Q: A tryptophan lies in a strand of this site, with a histidine and arginines nearby and proline-bearing loops alongside. The target is a SnoaL-like domain-containing protein from Corynebacterium, possibly just one domain of it, and the binder is a nanobody.

Target sequence: MTDCQKNPALTSVFRIRDAINSRNLTGLEELFTEDFLDLTDPSGSPRGVEGYMKTLEHFARTLGMHVEEEAIIETPDRIIARVTEHGKGVASIHGEEAAGRPYTIDAVHIFHTRGDLIAAHWGLRNSLDMLVQLGLVEPPRGRK

Starting nanobody: EVQLVESGGGLVQAGGSLRLSCVASGITISNSILAWYRQPPGNERDWVATIFGGSTFYADSVKGRFTVSRDNAKNTLYLQMNSLEPEDTATYYCWDFDRQIWGQGTLVTVSS

Computed backbone of the complex, before any changes:
């Protein structure tokens, strides 16, 4: 039975991707539980829906990020998305020398789900690779 | 049936240390978002710390003094509490965020 582990929140995960890619996050808060936690940044308290929405706005509008799913793993209460994230360097964030330079990186996002809603998020992005592609860090190939 | 049982509470003098334990049954805690909360006498339940995988999160009031950890082999969540102050006096609860289940609590009393 190929569908026995389908997660009813999968459509919500795709709506997040589509919202980022279309630069339109209107109504996206409805996808999250009231007690939602973003656990990605360990340096402080977990962020709620408002904080995560600011992160998504940043991805969509400031960074102009585009997201494509490469693999989806579903369990009854988890969705794990392996994605590519691509865009271009932004002068105000990466400096003028990086502006307009393309990047494509891998990321993994884990969504904890409760019914058709998303209750938590944790993500990991290949930030070193992005910095190398933007010309901000030398690739690791010895001392050259 | 999922069950969370706290232990390790007691009376301790200010500046002292305690380690709380929360034993889980009916779940595997390595895949859960788990937390410690505390309820001071006559007050609301306050968040203390959260653990998910290798990531840990702390309330400002306990950062640097408390450490949350887990032992997957024993299916047990821990809270190491150092440099205890009288304001840390509370009933401490463990909580499984994913399943929305509380333990019954363990009382910690810190005397001056």
């Amino acid at each position: 039975m190929t569908d026995c582990q389908k997660n009813p929140a999968l459509t919500s995960v795709f709506r997040i991707r589509d919202a980022i890619n279309s630069r339109n996050l209107t109504g996206l808060e409805e996808l999250f539980t009231e007690d939602f936690l973003d656990l990605t940044d360990p340096s402080g308290s977990p962020r709620g829906v408002e904080g995560y929405m600011k992160t998504l706005e940043h991805f969509a509008r400031t960074l102009g990020m585009h997201v494509e799913e490469e693999a989806i793993i579903e369990t009854p209460d988890r969705i794990i998305a392996r994605v590519t994230e691509h865009g271009k360097g932004v002068a105000s964030i990466h400096g003028e020398e990086a502006a307009g330079r393309p990047y494509t990186i891998d990321a993994v996002h884990i969504f904890h789900t409760r019914g058709d809603l998303i209750a938590a998020h944790w993500g990991l992005r290949n930030s070193l690779d992005m910095l190398v592609q933007l010309g901000l860090v030398e690739p690791p190939r010895g001392r050259k | 049936e999922v069950q969370l049982v706290e232990s390790g509470g007691g009376l301790v003098q200010a500046g002292g240390s305690l380690r709380l334990s929360c034993v889980a049954s009916g779940i595997t805690i390595s895949n859960s978002i788990l937390a410690w909360y505390r309820q001071p006498p006559g007050n609301e339940r306050d968040w203390v710390a959260t653990i998910f995988g290798g990531s840990t999160f702390y309330a400002d009031s306990v950062k640097g003094r408390f450490t949350v950890s887990r032992d997957n082999a024993k299916n047990t969540l821990y809270l190491q509490m150092n440099s205890l102050e009288p304001e840390d006096t509370a009933t401490y609860y463990c909580w499984d965020f994913d399943r929305q289940i509380w333990g019954q609590g363990t009382l910690v009393t810190v005397s001056s």

How do they meet?

A: Every structure and outcome here comes from computational prediction, and none is measured. Numbering runs sequentially along each chain, without an antibody scheme.

In the binder's CDR1, I33 rests against target L39 and H112, and the N31 backbone hydrogen-bonds to target R78. In CDR2, F52 meets target L39, H112 and W122, while F57 and framework W47 cover the target's loop around P46. In CDR3, F97 lies against target D35, L37 and A119, D98 pairs with target R78 and H112, and Q100 reaches target D35 and R114.

Each round makes replacements in the binder and compares the result with the reference, the best design so far.

Q: What does F52Y do in CDR2?

A: It is favored by the calculation. The ring stays against target L39, H112 and W122, and the added hydroxyl allows a hydrogen bond to H112. Tyrosine seems to suit a patch that combines nonpolar surface with a polar imidazole. F52Y enters the reference.

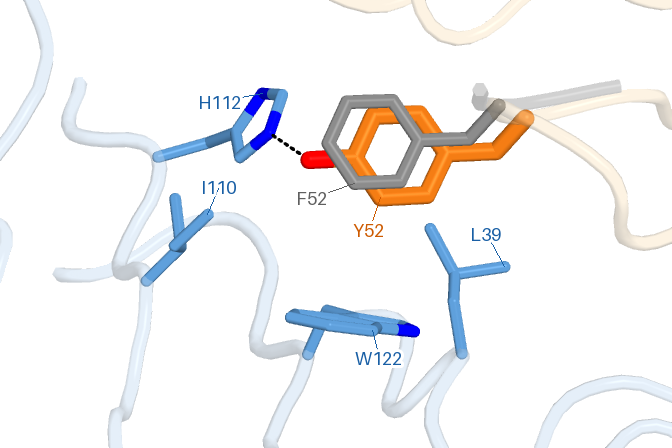
F52Y beside target L39, I110, H112 and W122, with the old side chain gray, the new one orange and the target's residues blue. Throughout, dashed lines are the polar contacts of just the one model drawn; the text follows the consensus of the predictions, so the two can differ.

Q: And T50M+S55F, both in CDR2?

A: The pair underperforms in silico and is dropped. Binder T50 and S55 only graze target L39, whereas M50 reaches target L37 and F55 meets target T40, P42 and W122. The added contact does not explain the decline, and neither replacement can be blamed separately.

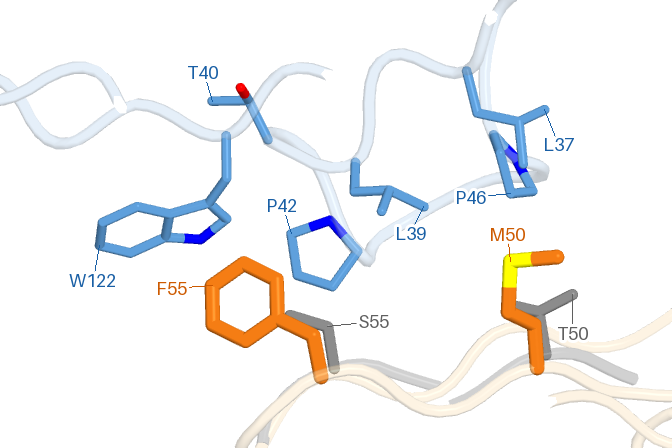
T50M and S55F with target L37, L39, T40, P42, P46 and W122.

Q: How about N31A+F57Y, across CDR1 and CDR2?

A: This is disfavored by the calculation. Binder A31 keeps the backbone hydrogen bond to target R78. Y57 retains the phenylalanine's contacts with target L39, P42 and P46, adding S45 and a hydrogen bond to the L39 backbone. No lost contact accounts for the result, and the reference stands.

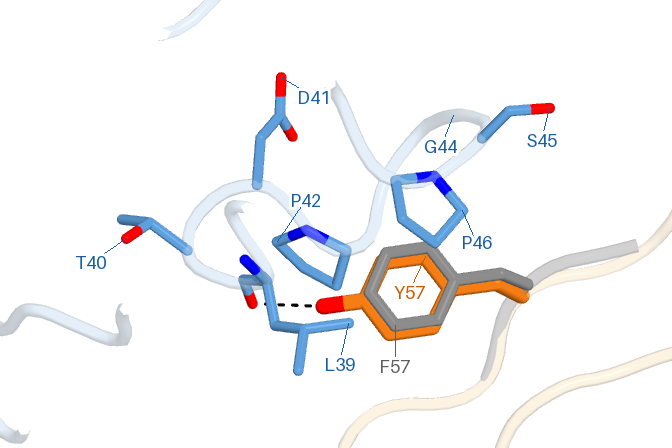
F57Y among target L39, P42, S45, P46 and neighboring residues.

Q: What happens with S55M alone?

A: It underperforms in silico. Where the binder's serine hardly reaches target L39, methionine lies against target P42 and W122. This CDR2 position may prefer a small residue, though the contacts do not show why. Serine stays.

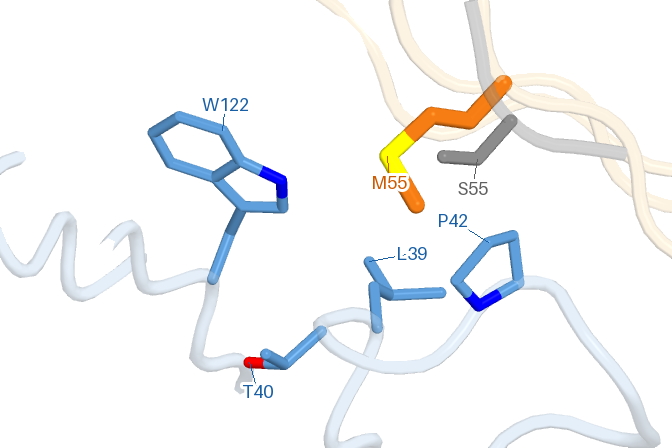
S55M with target L39, T40, P42 and W122.

Q: What about N31P+Y52F?

A: The calculation disfavors it, so neither is kept. Binder P31 preserves CDR1's backbone bond to target R78. F52 still meets target L39, H112 and W122 but gives up the hydrogen bond to H112. That loss is a plausible cause given the first round, although proline may contribute.

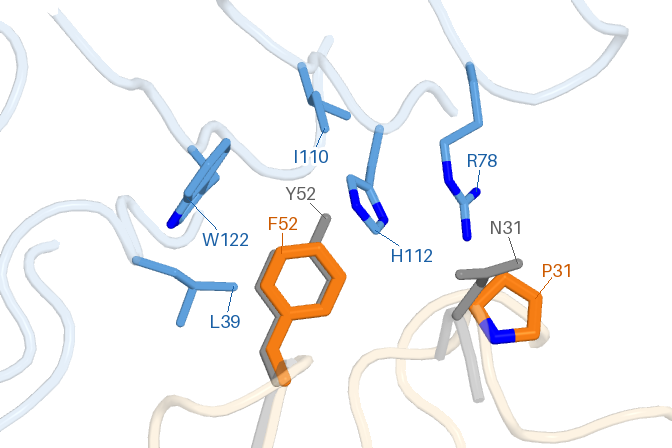
N31P and Y52F with target L39, R78, I110, H112 and W122.

Q: In CDR3, how does F97Q+Q100D fare?

A: It underperforms in silico by a wide margin and is discarded. Binder Q97 keeps the backbone bond to target R114 and bonds to the target A119 backbone, but the ring's packing against D35, L37 and A119 is gone. Binder D100 remains against R114 without glutamine's hydrogen bond to D35, which binder W95 now touches.

Lost nonpolar cover could be responsible, as could placing an acid near the target's D35. The paired replacements cannot separate these explanations.

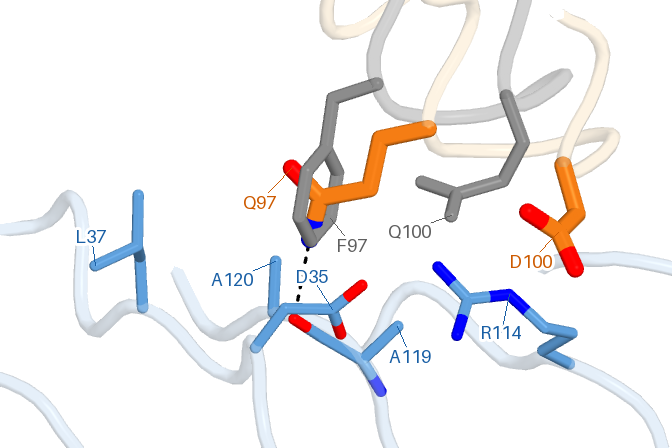
F97Q and Q100D with target D35, L37, R114, A119 and A120.

Q: What comes of S32D+Y58F?

A: This pair outperforms the reference in silico. Binder S32 in CDR1 has no steady target contact, while D32 forms a salt bridge with target R78. Position 58 in CDR2 just brushes target S45 with either ring. Charge pairing is the likelier explanation, though it is not isolated. Both replacements join F52Y in the reference.

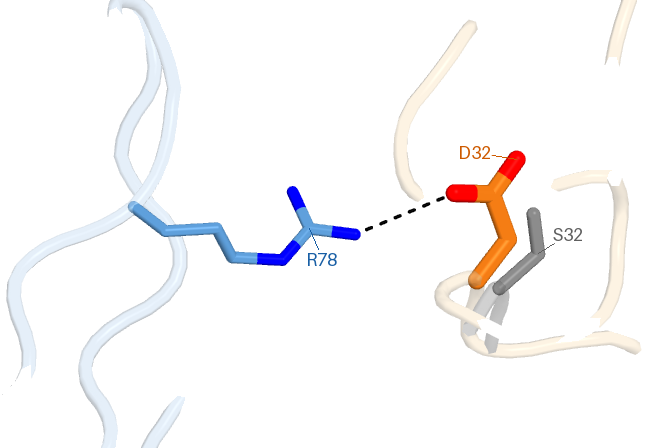
S32D with target R78.

Q: How does Y52F+F57N compare, in CDR2?

A: It is strongly disfavored by the calculation. Binder F52 again keeps its packing but lacks the hydrogen bond to target H112. Where binder F57 spans target L39, P42, S45 and P46, N57 holds on to P46 and bonds to the G44 backbone. A small amide probably covers this loop poorly, but both changes may matter. Neither is adopted.

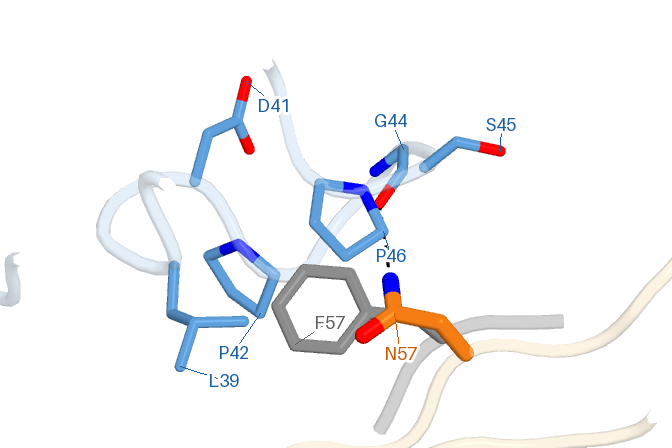
F57N with target L39, D41, P42, G44, S45 and P46.

Q: And Y52R by itself?

A: Arginine underperforms badly in silico, so tyrosine remains. Binder R52 still lies against target L39 and W122, but loses both the packing and the hydrogen bond with H112. A flexible, charged chain apparently cannot stand in for a flat ring with a well-placed hydroxyl.

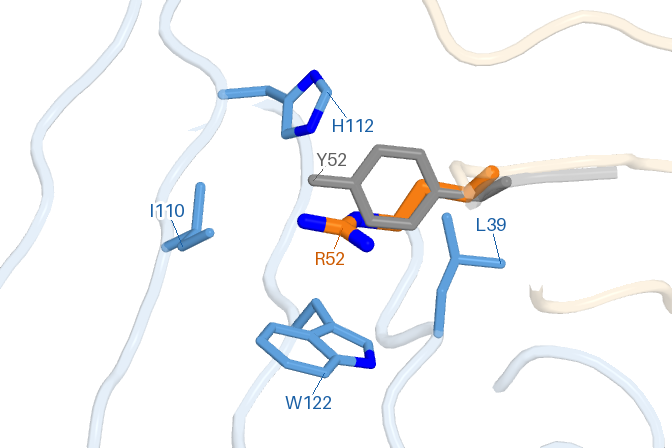
Y52R with target L39, I110, H112 and W122.

Q: What about Y52R+F57W?

A: The calculation heavily disfavors this combination, and it is set aside. Binder R52 again loses target H112. W57 keeps phenylalanine's contacts with target L39, P42, S45 and P46 and adds a hydrogen bond to the D41 backbone. Since Y52R alone also causes a large decline, this says little about tryptophan itself.

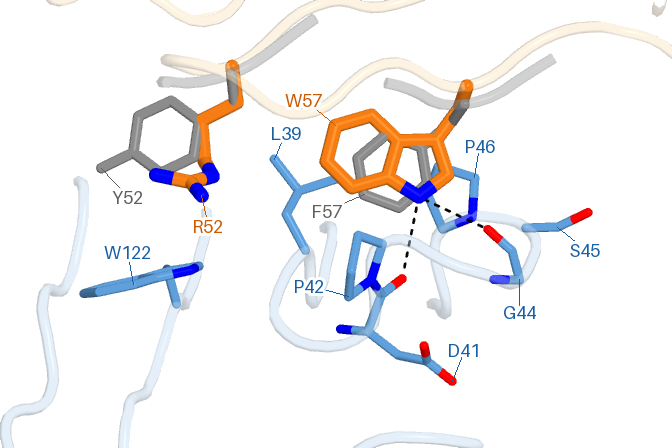
Y52R and F57W with target L39, D41, P42, P46, W122 and nearby residues.

Q: What is the result of I33L+D98S, in CDR1 and CDR3?

A: It is sharply disfavored by the calculation and is not kept. In the reference, binder I33 sits against target L39 and H112, while binder D98 forms a salt bridge with target R78 and both touches and hydrogen-bonds to H112. The variant cannot be placed reliably on the target, so its contacts are unknown. Losing the charge or shifting the side-chain branch could each disturb the fit.

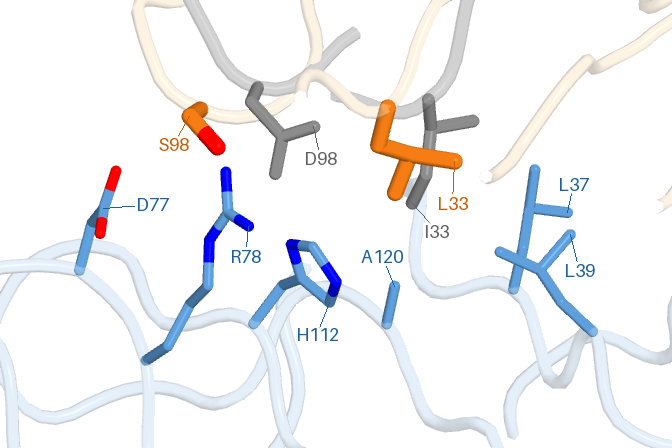
I33L and D98S with target L37, L39, D77, R78, H112 and A120.

Q: Back in CDR2, what does S55R do?

A: In silico, it underperforms. The binder's serine now skims target P42 and W122, while arginine rests against P42 and hydrogen-bonds to the target T40 backbone. As with methionine, a longer side chain adds contact without benefit, and serine is retained.

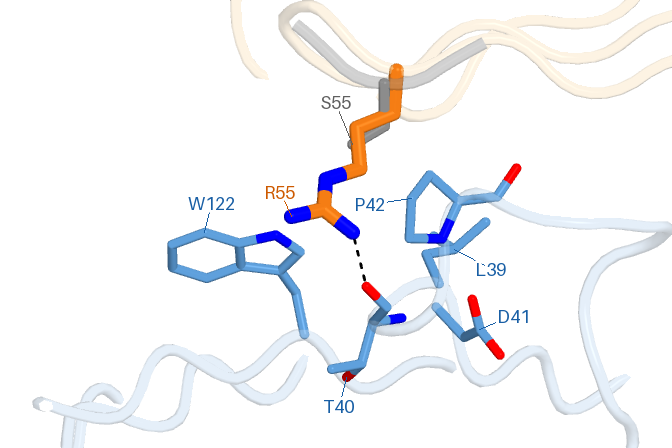
S55R with target L39, T40, D41, P42 and W122.

Q: And T50D, in the same loop?

A: That replacement is disfavored by the calculation. Binder T50 scarcely meets target L39, whereas D50 forms a salt bridge with target R47. The neighbors shift too: binder W47 gains target R47, binder F57 gains target D41, and both lose target P46. The new charge pair may come at the expense of aromatic cover on that proline. Threonine stays.

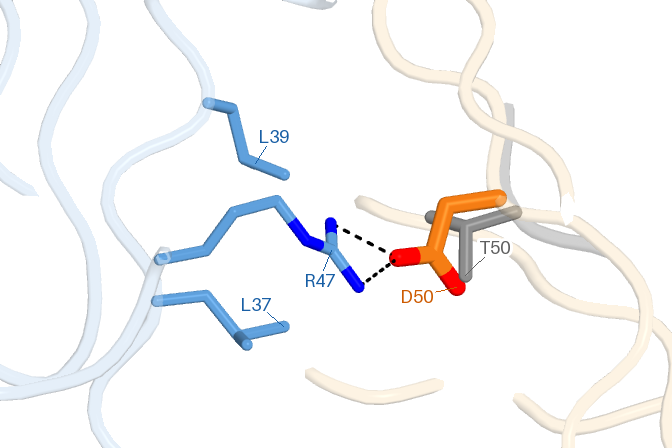
T50D with target L37, L39 and R47.

Q: How does F57L fare?

A: It underperforms the reference severely in silico and is dropped. Binder L57 keeps target P42 and P46 but loses L39 and S45. Since this CDR2 replacement comes alone, it suggests that hydrophobicity is not enough, and that the ring's breadth helps span the loop.

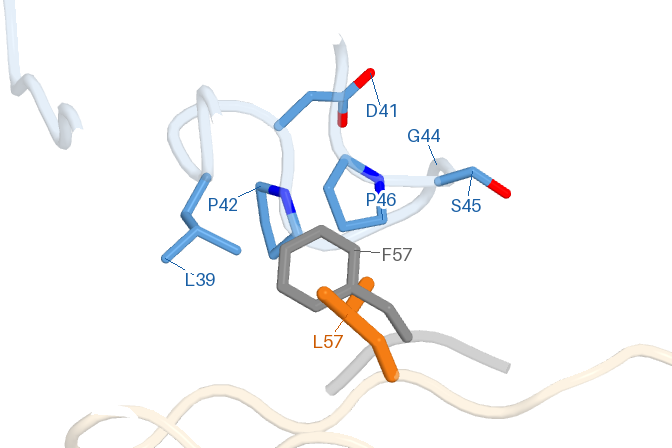
F57L with target L39, D41, P42, G44, S45 and P46.

Q: What about N31T in CDR1?

A: The calculation rates it about level with the reference, which keeps asparagine. Either binder residue hydrogen-bonds to target R78 through its backbone, as alanine and proline do, which may explain the tolerance for threonine.

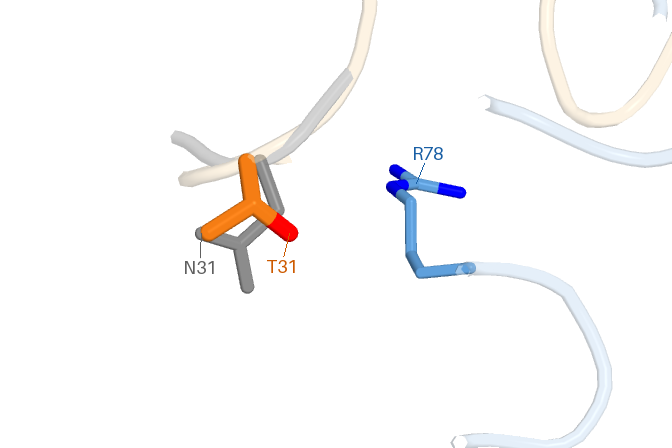
N31T with target R78.

Q: What happens with Y52R+T56I in CDR2?

A: It is disfavored by the calculation to a large degree and is left behind. Binder R52 keeps target L39 and W122 but loses H112. Binder position 56 only glances off target P42 with either residue, and binder F57 picks up target D41. The arginine is probably enough to explain the decline.

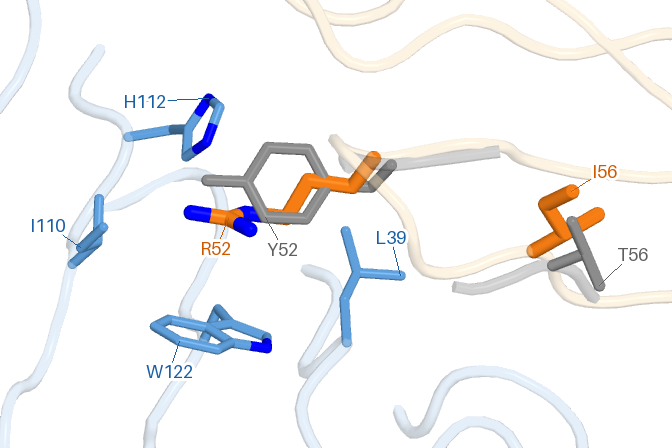
Y52R and T56I with target L39, I110, H112 and W122.

Q: And D32Y+S55D, across CDR1 and CDR2?

A: Together they underperform in silico, leaving the reference unchanged. Binder Y32 gives up the salt bridge to target R78 for faint contact with D77 and R78, and binder D98 loses its bridge to R78 too. Binder D55 settles against target P42, which serine only skims. The lost charge pairing is a likely cause, but S55D may share the blame.

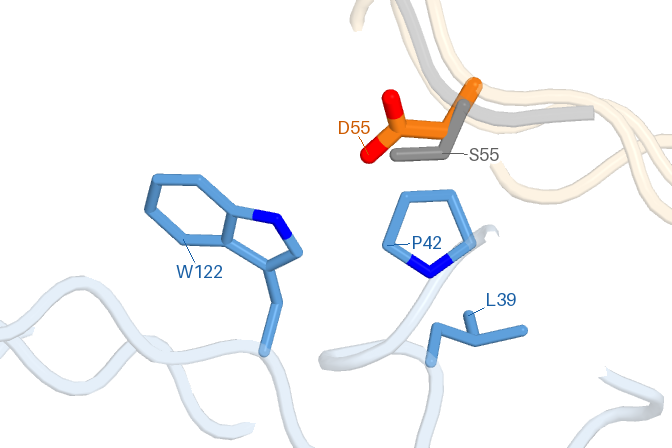
S55D with target L39, P42 and W122.

Q: Which design comes out best overall?

A: The one carrying S32D+F52Y+Y58F. It far outperforms the starting nanobody in silico and has a confidently predicted interface, although whether it really binds is unknown.

Final sequence: EVQLVESGGGLVQAGGSLRLSCVASGITISNDILAWYRQPPGNERDWVATIYGGSTFFADSVKGRFTVSRDNAKNTLYLQMNSLEPEDTATYYCWDFDRQIWGQGTLVTVSS

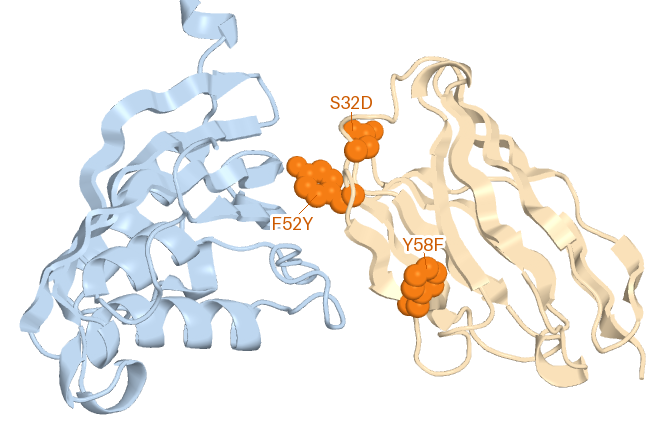
The final complex, with the target pale blue, the binder pale orange and the side chains that differ from the start as orange spheres.

Q: What does this target want from a binder?

A: The predictions favor aromatic cover over the target's L39 and loop prolines, with polar partners for its H112 and R78. The clearest evidence is for tyrosine at binder 52, packing against target L39, H112 and W122 while hydrogen-bonding to H112, and for phenylalanine at binder 57, spanning target L39 to P46.

They also favor acids at binder 32 and 98 facing target R78, isoleucine at 33 against target L39 and H112, phenylalanine at 97 over target L37 and A119, and glutamine at 100 beside target R114. These preferences rest on paired replacements and are less certain. Binder 31 contributes through its backbone and accepts threonine.

The predictions argue against arginine at binder 52, leucine at 57, residues larger than serine at 55, and aspartate at 50, which costs binder W47 and F57 their hold on target P46. An added contact or salt bridge does not by itself make a better predicted design.